Fitting an antibody to a Ferrovibrio thioesterase

The surface this antibody Fv covers on its target, a PaaI family thioesterase from Ferrovibrio, combines a partly hydrophobic helical patch, an acidic loop running into a strand, and the C-terminal tail. All structures and outcomes here are computed, and none has been checked by experiment.

Target sequence: MSVRFDASLEGWVGPFAQALIDQTAFHRWAGLELLSLASGRAEVGFTAQGEMLVFGKYVHGGVLNGLLEPPALLALLGQMREDESAMTVDVHLQHIRSVLAGERVTMTGTLLKRGRSVAFCDVTARVGDTICTTARITKTIQSKAS

Starting antibody: VH: QVQLQESGPGLVKPSETLSLTCTVSGGSVSSLRYAWGWIRQPPGKGLEWIGSIFYSGTTNYNPSLKSRVTISVDTSKNQFSLKMNSMTAADTAVYYCARILVFQLFPDSPAILQGPDYWGQGTLVTVSS VL: QSALTQPPSVSGAPGQRVAISCTGSSAYINPPSPVHWYQQLPRTAPKLLIYGKLNNSSGVPDRFSGSQSGTSASLVITGLQPEDEADYFCQSVDRSLNALVFGTGTKVTVL

Predicted complex (target, then binder):
């Protein structure tokens, strides 16, 4: 299955994003799929199933807390240089509606602003058109020169 | 296109030090996305990881080789190097440099994310008098 | 550190299915250390075939597939072709050492 990549991304961005989704244990446990990637935007999906469910009924809110982080990083990657790294320093999120067992979740990460040393990202988790969880994520940016 | 090319002597005398250099083109050894590794393969045998280096100077070595291996990086020349002391006939092998995808947990603490995706063509090093 | 063990050789006729096992401790195979597979044609550097347990590298035919279960991983080649004759290595990561671990290697012979 091919991921939708924006042609304007630097060559390292796509492979790195794909490896982060595919090779990280937590992401593999959740069954994350990279759906699309562009500068300032990423889509990541998963199906609500398995050990993420509370009483077999709905996704544990704490699982969503963790799964909303990758889309934020991926949305930022297209505006990072290869000599930069980013770390999350703040996550503010709201669980609006439960994600039920069997539902397909699409998470959209959006870069709101990248400054010199900080980035602000939004992530929205949806089932179809219904918003289930939103997050504001602040990342610090470091370079090897600083 | 990232390319890696090993250079160095093809013949080393017993007890001497092997010195190899890998020149990277089409990419940067300073990238925070990659570590740079050395892997060897004795003729007719399997692959053995020697070690790797991140641009910051952080190294990881195969414990069985660690006492005689030094890997270094020269960001100004876009190169990384292998030195291996006290060479013996058992060290005769094709030596490969390779690029390894990493994720940076902390500034000086990269974790391997994916195995080597680009390899040099390899250089045969024979240990003989 | 701990070796990943592969059979020394497997063989098949063109069109047949062959499977190459890769066995190691659960630290390398069945928790979250994915197994990668490499093809090495004679006198060439290894080439990444499979990264992770389900993803073929770019340009790799879909007759190559990988799987992991328990303390074992497998590379399967269906529709075996003469050009598939090569050495195949599995590879994982020792997380405690942050180190690459390669399998012992398997020669595939096409009869």
């Amino acid at each position: 299955m091919s991921v939708r990549f924006d042609a304007s991304l630097e060559g390292w961005v796509g492979p790195f994003a794909q490896a982060l989704i595919d090779q990280t244990a937590f992401h593999r446990w959740a069954g994350l799929e990279l759906l699309s990637l562009a500068s300032g935007r990423a889509e990541v999906g998963f199906t609500a199933q398995g050990e993420m469910l509370v009483f077999g009924k709905y996704v544990h809110g704490g699982v969503l807390n963790g799964l909303l982080e990758p889309p934020a990083l991926l949305a930022l990657l297209g505006q990072m240089r290869e000599d930069e790294s980013a770390m999350t320093v703040d996550v503010h999120l709201q669980h609006i509606r439960s994600v039920l067992a069997g539902e397909r979740v699409t998470m959209t990460g959006t870069l709101l602003k990248r400054g010199r040393s900080v980035a602000f990202c939004d992530v929205t988790a949806r089932v179809g058109d219904t918003i289930c969880t939103t997050a504001r994520i602040t990342k610090t940016i470091q370079s090897k020169a600083s | 296109q990232v390319q890696l090319q090993e250079s160095g002597p093809g013949l080393v005398k017993p007890s001497e030090t092997l010195s190899l250099t890998c020149t990277v083109s089409g990419g940067s050894v300073s990238s925070l996305r990659y570590a740079w590794g050395w892997i060897r393969q004795p003729p007719g045998k399997g692959l053995e990881w020697i070690g790797s280096i991140f641009y910051s100077g952080t190294t990881n070595y195969n414990p069985s080789l660690k006492s005689r291996v030094t890997i270094s990086v020269d960001t100004s020349k876009n190169q990384f190097s292998l030195k291996m002391n006290s060479m013996t006939a058992a060290d005769t092998a094709v030596y490969y440099c390779a690029r390894i995808l990493v994720f940076q947990l902390f500034p000086d603490s990269p974790a391997i994310l994916q195995g080597p995706d680009y390899w040099g063509q390899g250089t045969l090093v024979t240990v003989s008098s | 550190q701990s070796a990943l063990t592969q059979p020394p050789s497997v063989s098949g006729a063109p069109g047949q299915r062959v499977a190459i096992s890769c066995t190691g401790s659960s630290a390398y195979i069945n928790p979250p250390s994915p197994v990668h597979w490499y093809q090495q044609l004679p006198r060439t550097a290894p080439k990444l075939l499979i990264y992770g347990k389900l993803n073929n590298s770019s340009g790799v035919p879909d007759r190559f597939s990988g799987s992991q279960s328990g303390t074992s991983a497998s590379l399967v080649i269906t529709g075996l072709q003469p050009e598939d004759e090569a050495d195949y290595f599995c590879q994982s990561v020792d997380r405690s050492l942050n180190a690459l671990v390669f399998g012992t290697g398997t020669k595939v012979t096409v009869l």

Numbering is sequential along each chain and follows no antibody scheme. Antibody residues are marked VH or VL, and unmarked residues are the target's. Each round makes replacements in the reference, the best design so far, and is compared with it.

Round 1. What follows from VH L101->N and VL P32->E, where the leucine rests on F16 and the proline grazes Q23 and R28?

Prediction: The variant is far less likely to bind, by the model, and has no reliable pose. A polar amide may be a poor partner for the F16 ring, though the glutamate could also be responsible.

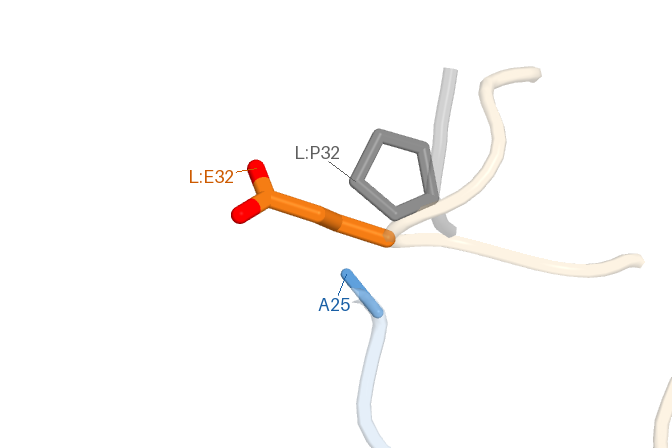
VL P32->E near A25, with the variant laid onto the reference pose; the old side chain is gray, the new one orange and the target blue. Each close-up shows one of several predicted models, with close polar atoms joined by dashes; the text goes by what most predictions agree on, which may be fewer bonds.

Round 2. VH L32 makes a backbone-to-backbone hydrogen bond with E82 and lies against D83, E84 and S85, while VL G52 just reaches Q23. How do VH L32->H and VL G52->H fare?

Prediction: The calculation strongly disfavors them and cannot place the antibody with confidence. Either ring might fit poorly, particularly where glycine has no side chain, but there are no contacts to confirm this.

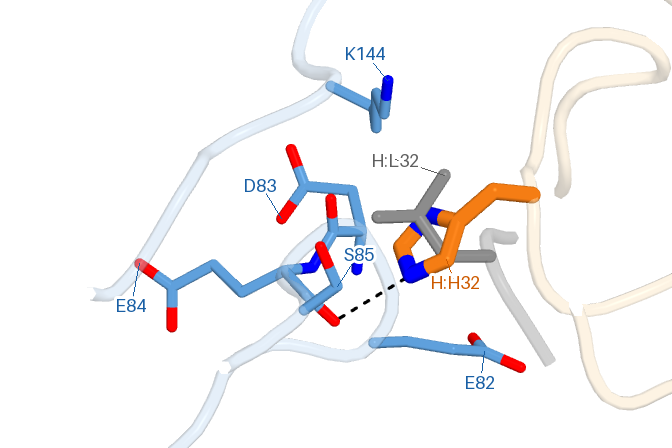
VH L32->H beside E82 to S85 and K144.

Round 3. What about VL Y51->S and VL G52->S, at positions that only brush Q18 and Q23, respectively?

Prediction: Modelled binding is about as likely as before, so the reference stays. VL S51 has no stable partner, and VL S52 lightly meets D22 and Q23. There is probably little to lose in such marginal contacts.

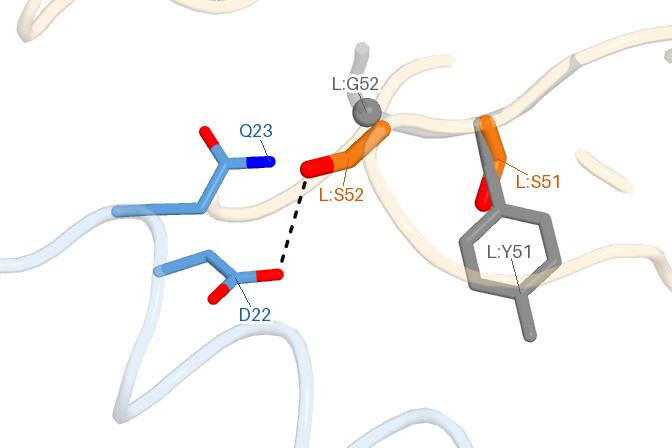
VL Y51->S and VL G52->S near D22 and Q23, with the old binder laid onto the new pose.

Round 4. VH L32->I changes the leucine lying along E82 to S85, and VL K53->G removes a positive charge close to the positive R28. What is the effect?

Prediction: Binding becomes much less likely in the model, and no dependable pose emerges. Isoleucine's branching near the backbone might disturb the bond to E82, or glycine might loosen its loop, outweighing any relief from repulsion.

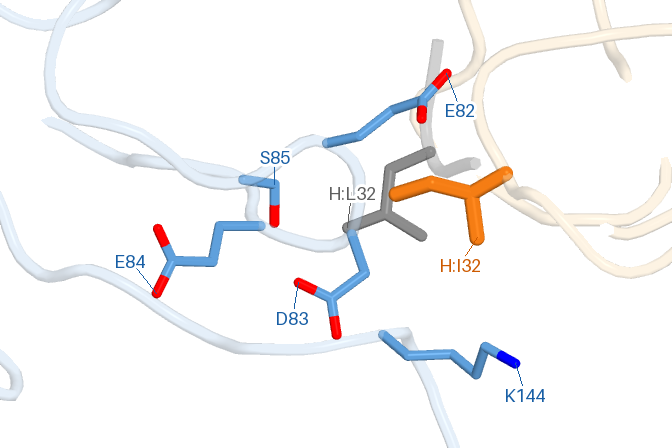
VH L32->I with E82 to S85 and K144.

Round 5. VH R33 lies against W12 and F16 and hydrogen-bonds to the E84 backbone, whereas VH G57 has no lasting contact. What do VH R33->Y and VH G57->R do?

Prediction: The pair is strongly favored by the calculation, and both enter the reference. The tyrosine keeps the old contacts and adds E82, and VL P32 settles against R28. VH R57 has no steady partner. An aromatic ring plausibly suits W12 and F16, although neither replacement is tested alone.

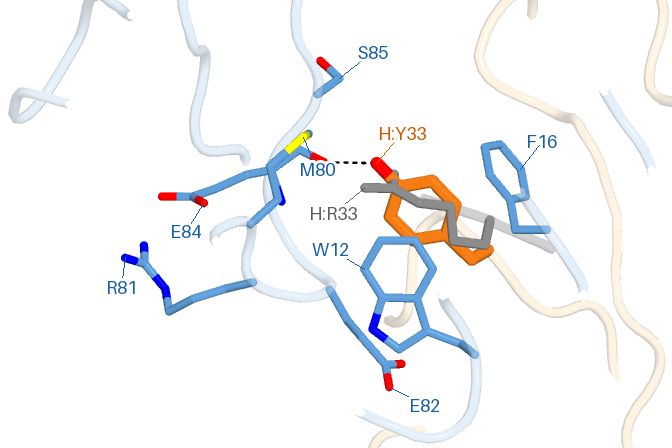
VH R33->Y among W12, F16, E82 and E84.

Round 6. VH Y33 now meets W12, F16, E82 and E84, VH L101 covers P15 and F16, and VL P32 touches R28. What comes of VH Y33->T, VH L101->N and VL P32->Q?

Prediction: This design is less likely to bind, by the model, and is dropped. Both new VH residues lose F16, the pose shifts, and the backbone bonds to E82 and E84 disappear. Gains such as VL Q32 reaching Q23 apparently cannot offset these losses.

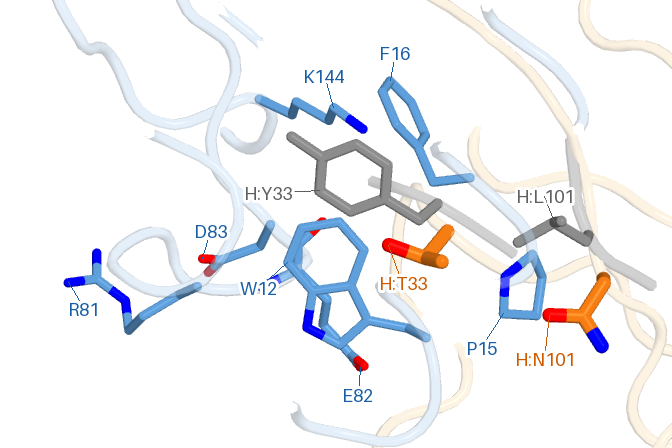
VH Y33->T and VH L101->N with W12, P15, F16 and E82.

Round 7. How does the antibody respond to VH S31->D, at a serine hydrogen-bonded to E82, with VH L101->F, at the leucine on P15 and F16?

Prediction: The calculation disfavors the combination. The aspartate sits near the likewise negative E82, and the phenylalanine meets W12 and P15. In the shifted pose, VH L32 loses its bond to E82 and VH L113 leaves F16 and A19. Repulsion may contribute, despite new hydrogen bonds to Q18 and Q23.

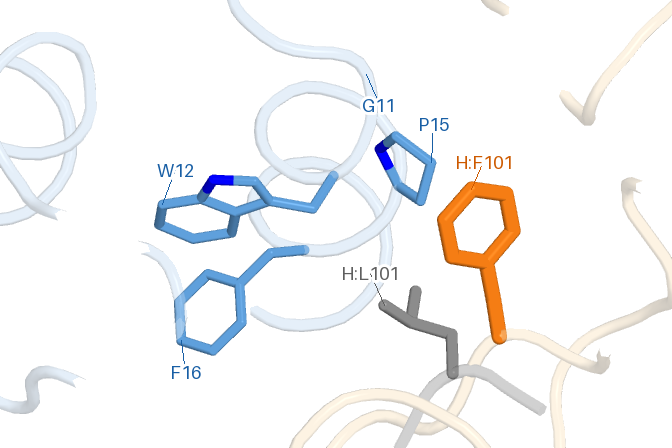
VH L101->F beside G11, W12, P15 and F16.

Round 8. VH I112 skims Q23, and VL P32 rests on R28. What happens with VH I112->R and VL P32->V?

Prediction: The model finds binding far more likely, and this becomes the reference. The valine touches both Q23 and R28, while the arginine only skims Q23. The pose moves: VH Y34 gains E82, VH L101 trades F16 for W12, VH F103 gains A19, and VH L113 leaves F16 and A19. The benefit may lie in this overall reseating, which cannot be assigned to either replacement.

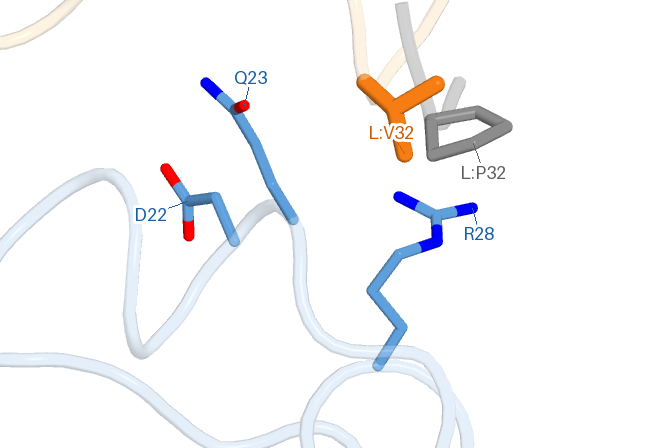
VL P32->V near D22, Q23 and R28.

Round 9. VH S31 hydrogen-bonds to E82, and VH Q114 to Q23. Where do VH S31->D and VH Q114->S lead?

Prediction: The variant is heavily disfavored by the calculation, with no trustworthy pose. Aspartate may again repel E82, and serine is probably too short to reach Q23.

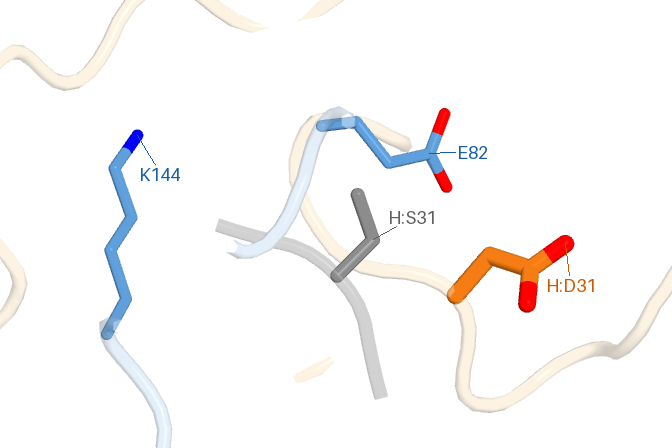
VH S31->D with E82 and K144.

Round 10. What results from VH W36->L, VH Y55->F and VH P107->F, given that the tryptophan has no regular target contact, the tyrosine touches K144 and the proline touches S85?

Prediction: The calculation favors the set, and all three are carried forward. VH F107 spreads across D83 to S85 and Q142 to K144, and VH F55 meets K144 and S146. VH S30 and VH R57 gain hydrogen bonds to S146, as does the VH L105 backbone to S85. VH L36 remains outside the interface. Bridging the acidic stretch and the tail is a plausible reason, though the three effects are not separated.

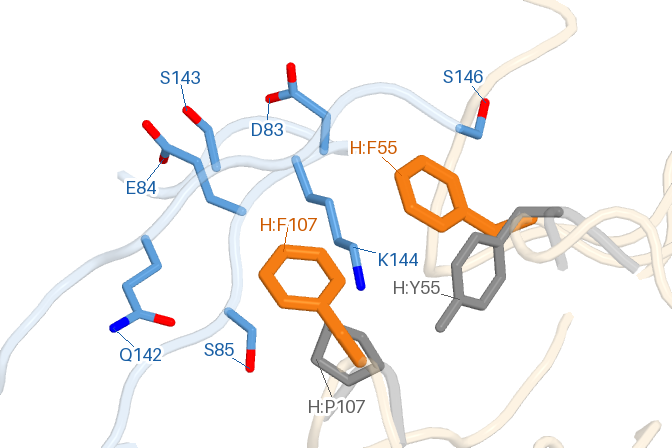
VH P107->F and VH Y55->F with D83 to S85, Q142 to K144 and S146.

Round 11. VH Y33 engages W12, F16, E82 and E84, VH F55 lies on K144 and S146, and VL G52 has no firm contact. How do VH Y33->D, VH F55->L and VL G52->T compare?

Prediction: By the model, the chance of binding falls sharply, and the pose is uncertain. Swapping a ring for a negative charge beside E82 is a likely cause, though the other replacements may contribute.

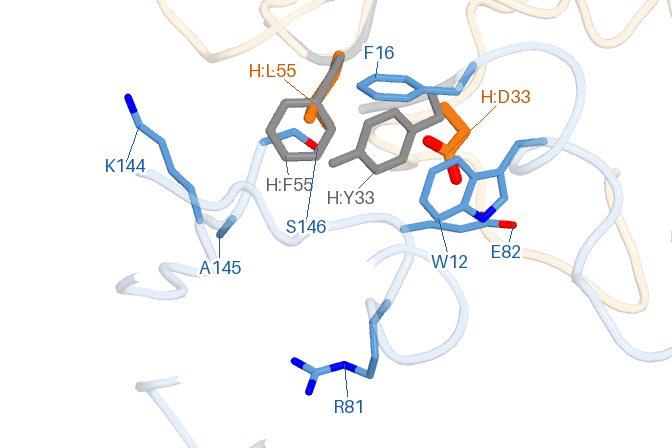
VH Y33->D and VH F55->L near W12, F16, E82 and K144, with the variant laid onto the reference pose.

Round 12. What if VH F55->L, at the ring on K144 and S146, is paired with VH R57->K, at the arginine bonded to S146?

Prediction: The calculation has no clear preference, and the reference is kept. The leucine retains K144, the lysine finds no steady partner, and VH S30 loses its bond to S146, while VH L32 gains S85. The S146 contacts thus seem dispensable, and this leucine alone is unlikely to explain round 11.

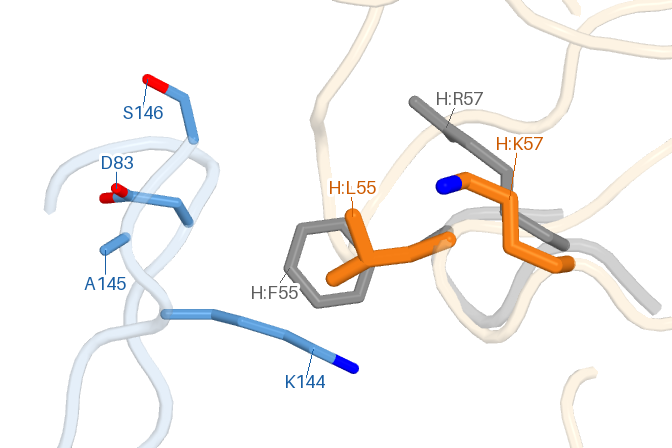
VH F55->L and VH R57->K beside D83 and K144 to S146.

Round 13. VH L32 bonds through its backbone to E82, VH F55 covers K144 and S146, and VL P31 grazes D22 and R28. What do VH L32->R, VH F55->Y and VL P31->D bring?

Prediction: The computed likelihood of binding is essentially level, so none is adopted. VH R32 keeps the E82 bond and adds one to the E84 backbone, VH Y55 bonds to the backbones of K144 and S146, and VL D31 forms a salt bridge with R28. However, VH S31 loses its hydrogen bond to E82, VH Y34 leaves E82 and VL V32 leaves Q23. These losses, and the cost of stripping water from polar groups, may cancel the gains.

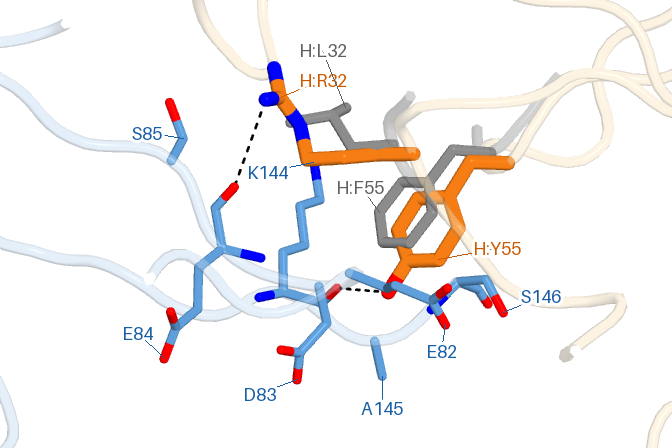
VH F55->Y and VH L32->R with E82 to S85 and K144 to S146.

Round 14. With VH Y33 contacting W12, F16, E82 and E84, and VL R95 hydrogen-bonded to Q23, what is the effect of VH Y33->H and VL R95->T?

Prediction: The model sees little difference, and the reference stands. Histidine holds W12 and F16 but gives up E82 and E84, and threonine makes no lasting contact. This suggests that a ring against the target's aromatic pair matters more than either lost hydrogen bond.

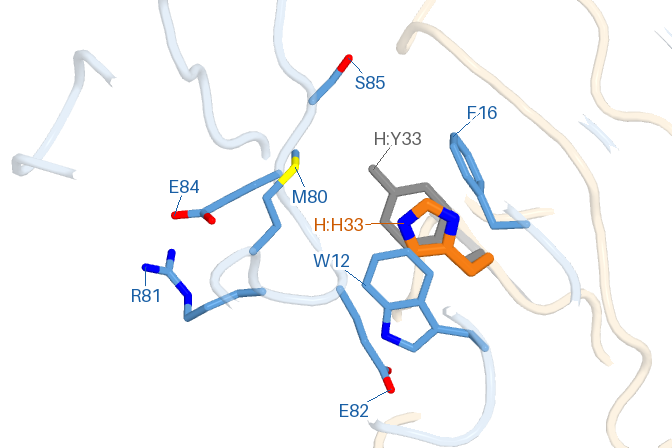
VH Y33->H among W12, F16, E82 and E84.

Round 15. VH S31 hydrogen-bonds to E82, VH Y34 touches W12 and E82 and bonds to the W12 backbone, and VH F55 rests on K144 and S146. How do VH S31->V, VH Y34->F and VH F55->N fare?

Prediction: They are strongly disfavored by the calculation. VH V31 and VH F34 keep their packing but lose their hydrogen bonds. VH N55 bonds to K144, while the S146 contacts vanish and VH F107 leaves D83. Removing two hydroxyls together may be costly, as may a polar residue in place of the ring.

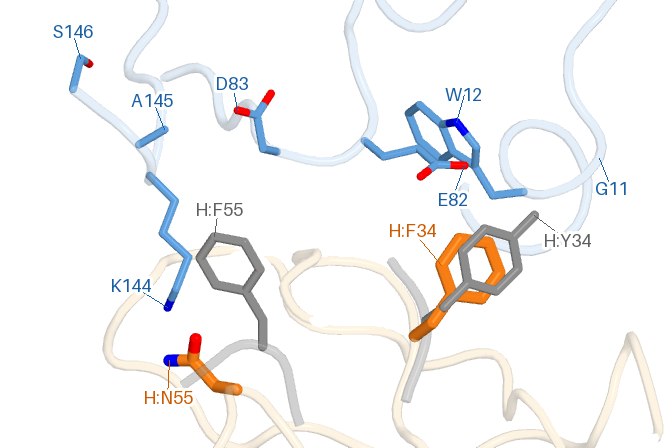
VH Y34->F and VH F55->N with W12, E82 and K144 to S146.

The best design overall is that of round 10, which the model rates far more likely to bind than the start. It carries VH R33->Y, VH W36->L, VH Y55->F, VH G57->R, VH P107->F, VH I112->R and VL P32->V.

Final antibody: VH: QVQLQESGPGLVKPSETLSLTCTVSGGSVSSLYYALGWIRQPPGKGLEWIGSIFFSRTTNYNPSLKSRVTISVDTSKNQFSLKMNSMTAADTAVYYCARILVFQLFFDSPARLQGPDYWGQGTLVTVSS VL: QSALTQPPSVSGAPGQRVAISCTGSSAYINPVSPVHWYQQLPRTAPKLLIYGKLNNSSGVPDRFSGSQSGTSASLVITGLQPEDEADYFCQSVDRSLNALVFGTGTKVTVL

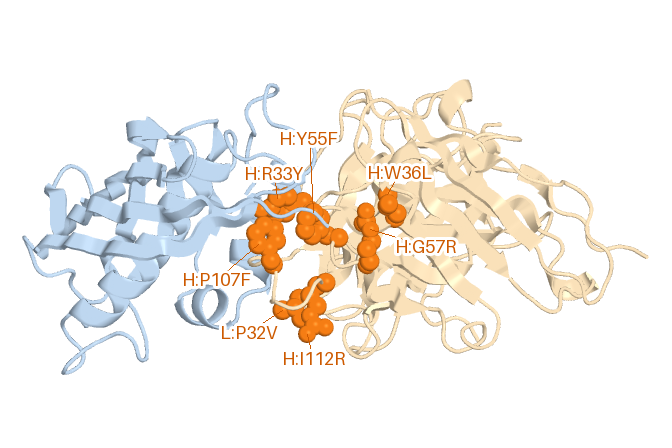
The whole final complex, with the target pale blue, the binder pale orange and side chains that differ from the start as orange spheres.

What does this target want from a binder? The predictions favor aromatic and hydrophobic cover for W12, P15 and F16: a ring at VH 33, either tyrosine or histidine, supported by VH Y34, VH L101, VH F103 and VH L105. Around E82 they favor neutral hydroxyl-bearing residues, VH S31 and VH Y34, and a backbone bond from VH 32. The preferred design also spans the acidic stretch and the tail with VH F107, sets a ring or leucine at VH 55 against K144, and places valine at VL 32 against Q23 and R28.

Because replacements come in groups, the warnings are inferences. The calculations disfavor designs with aspartate at VH 31 or VH 33 near E82, threonine at VH 33, asparagine or phenylalanine at VH 101, histidine or isoleucine at VH 32, or both hydroxyls removed from VH 31 and VH 34. Extra polar bonds to the tail or R28 bring no evident predicted advantage.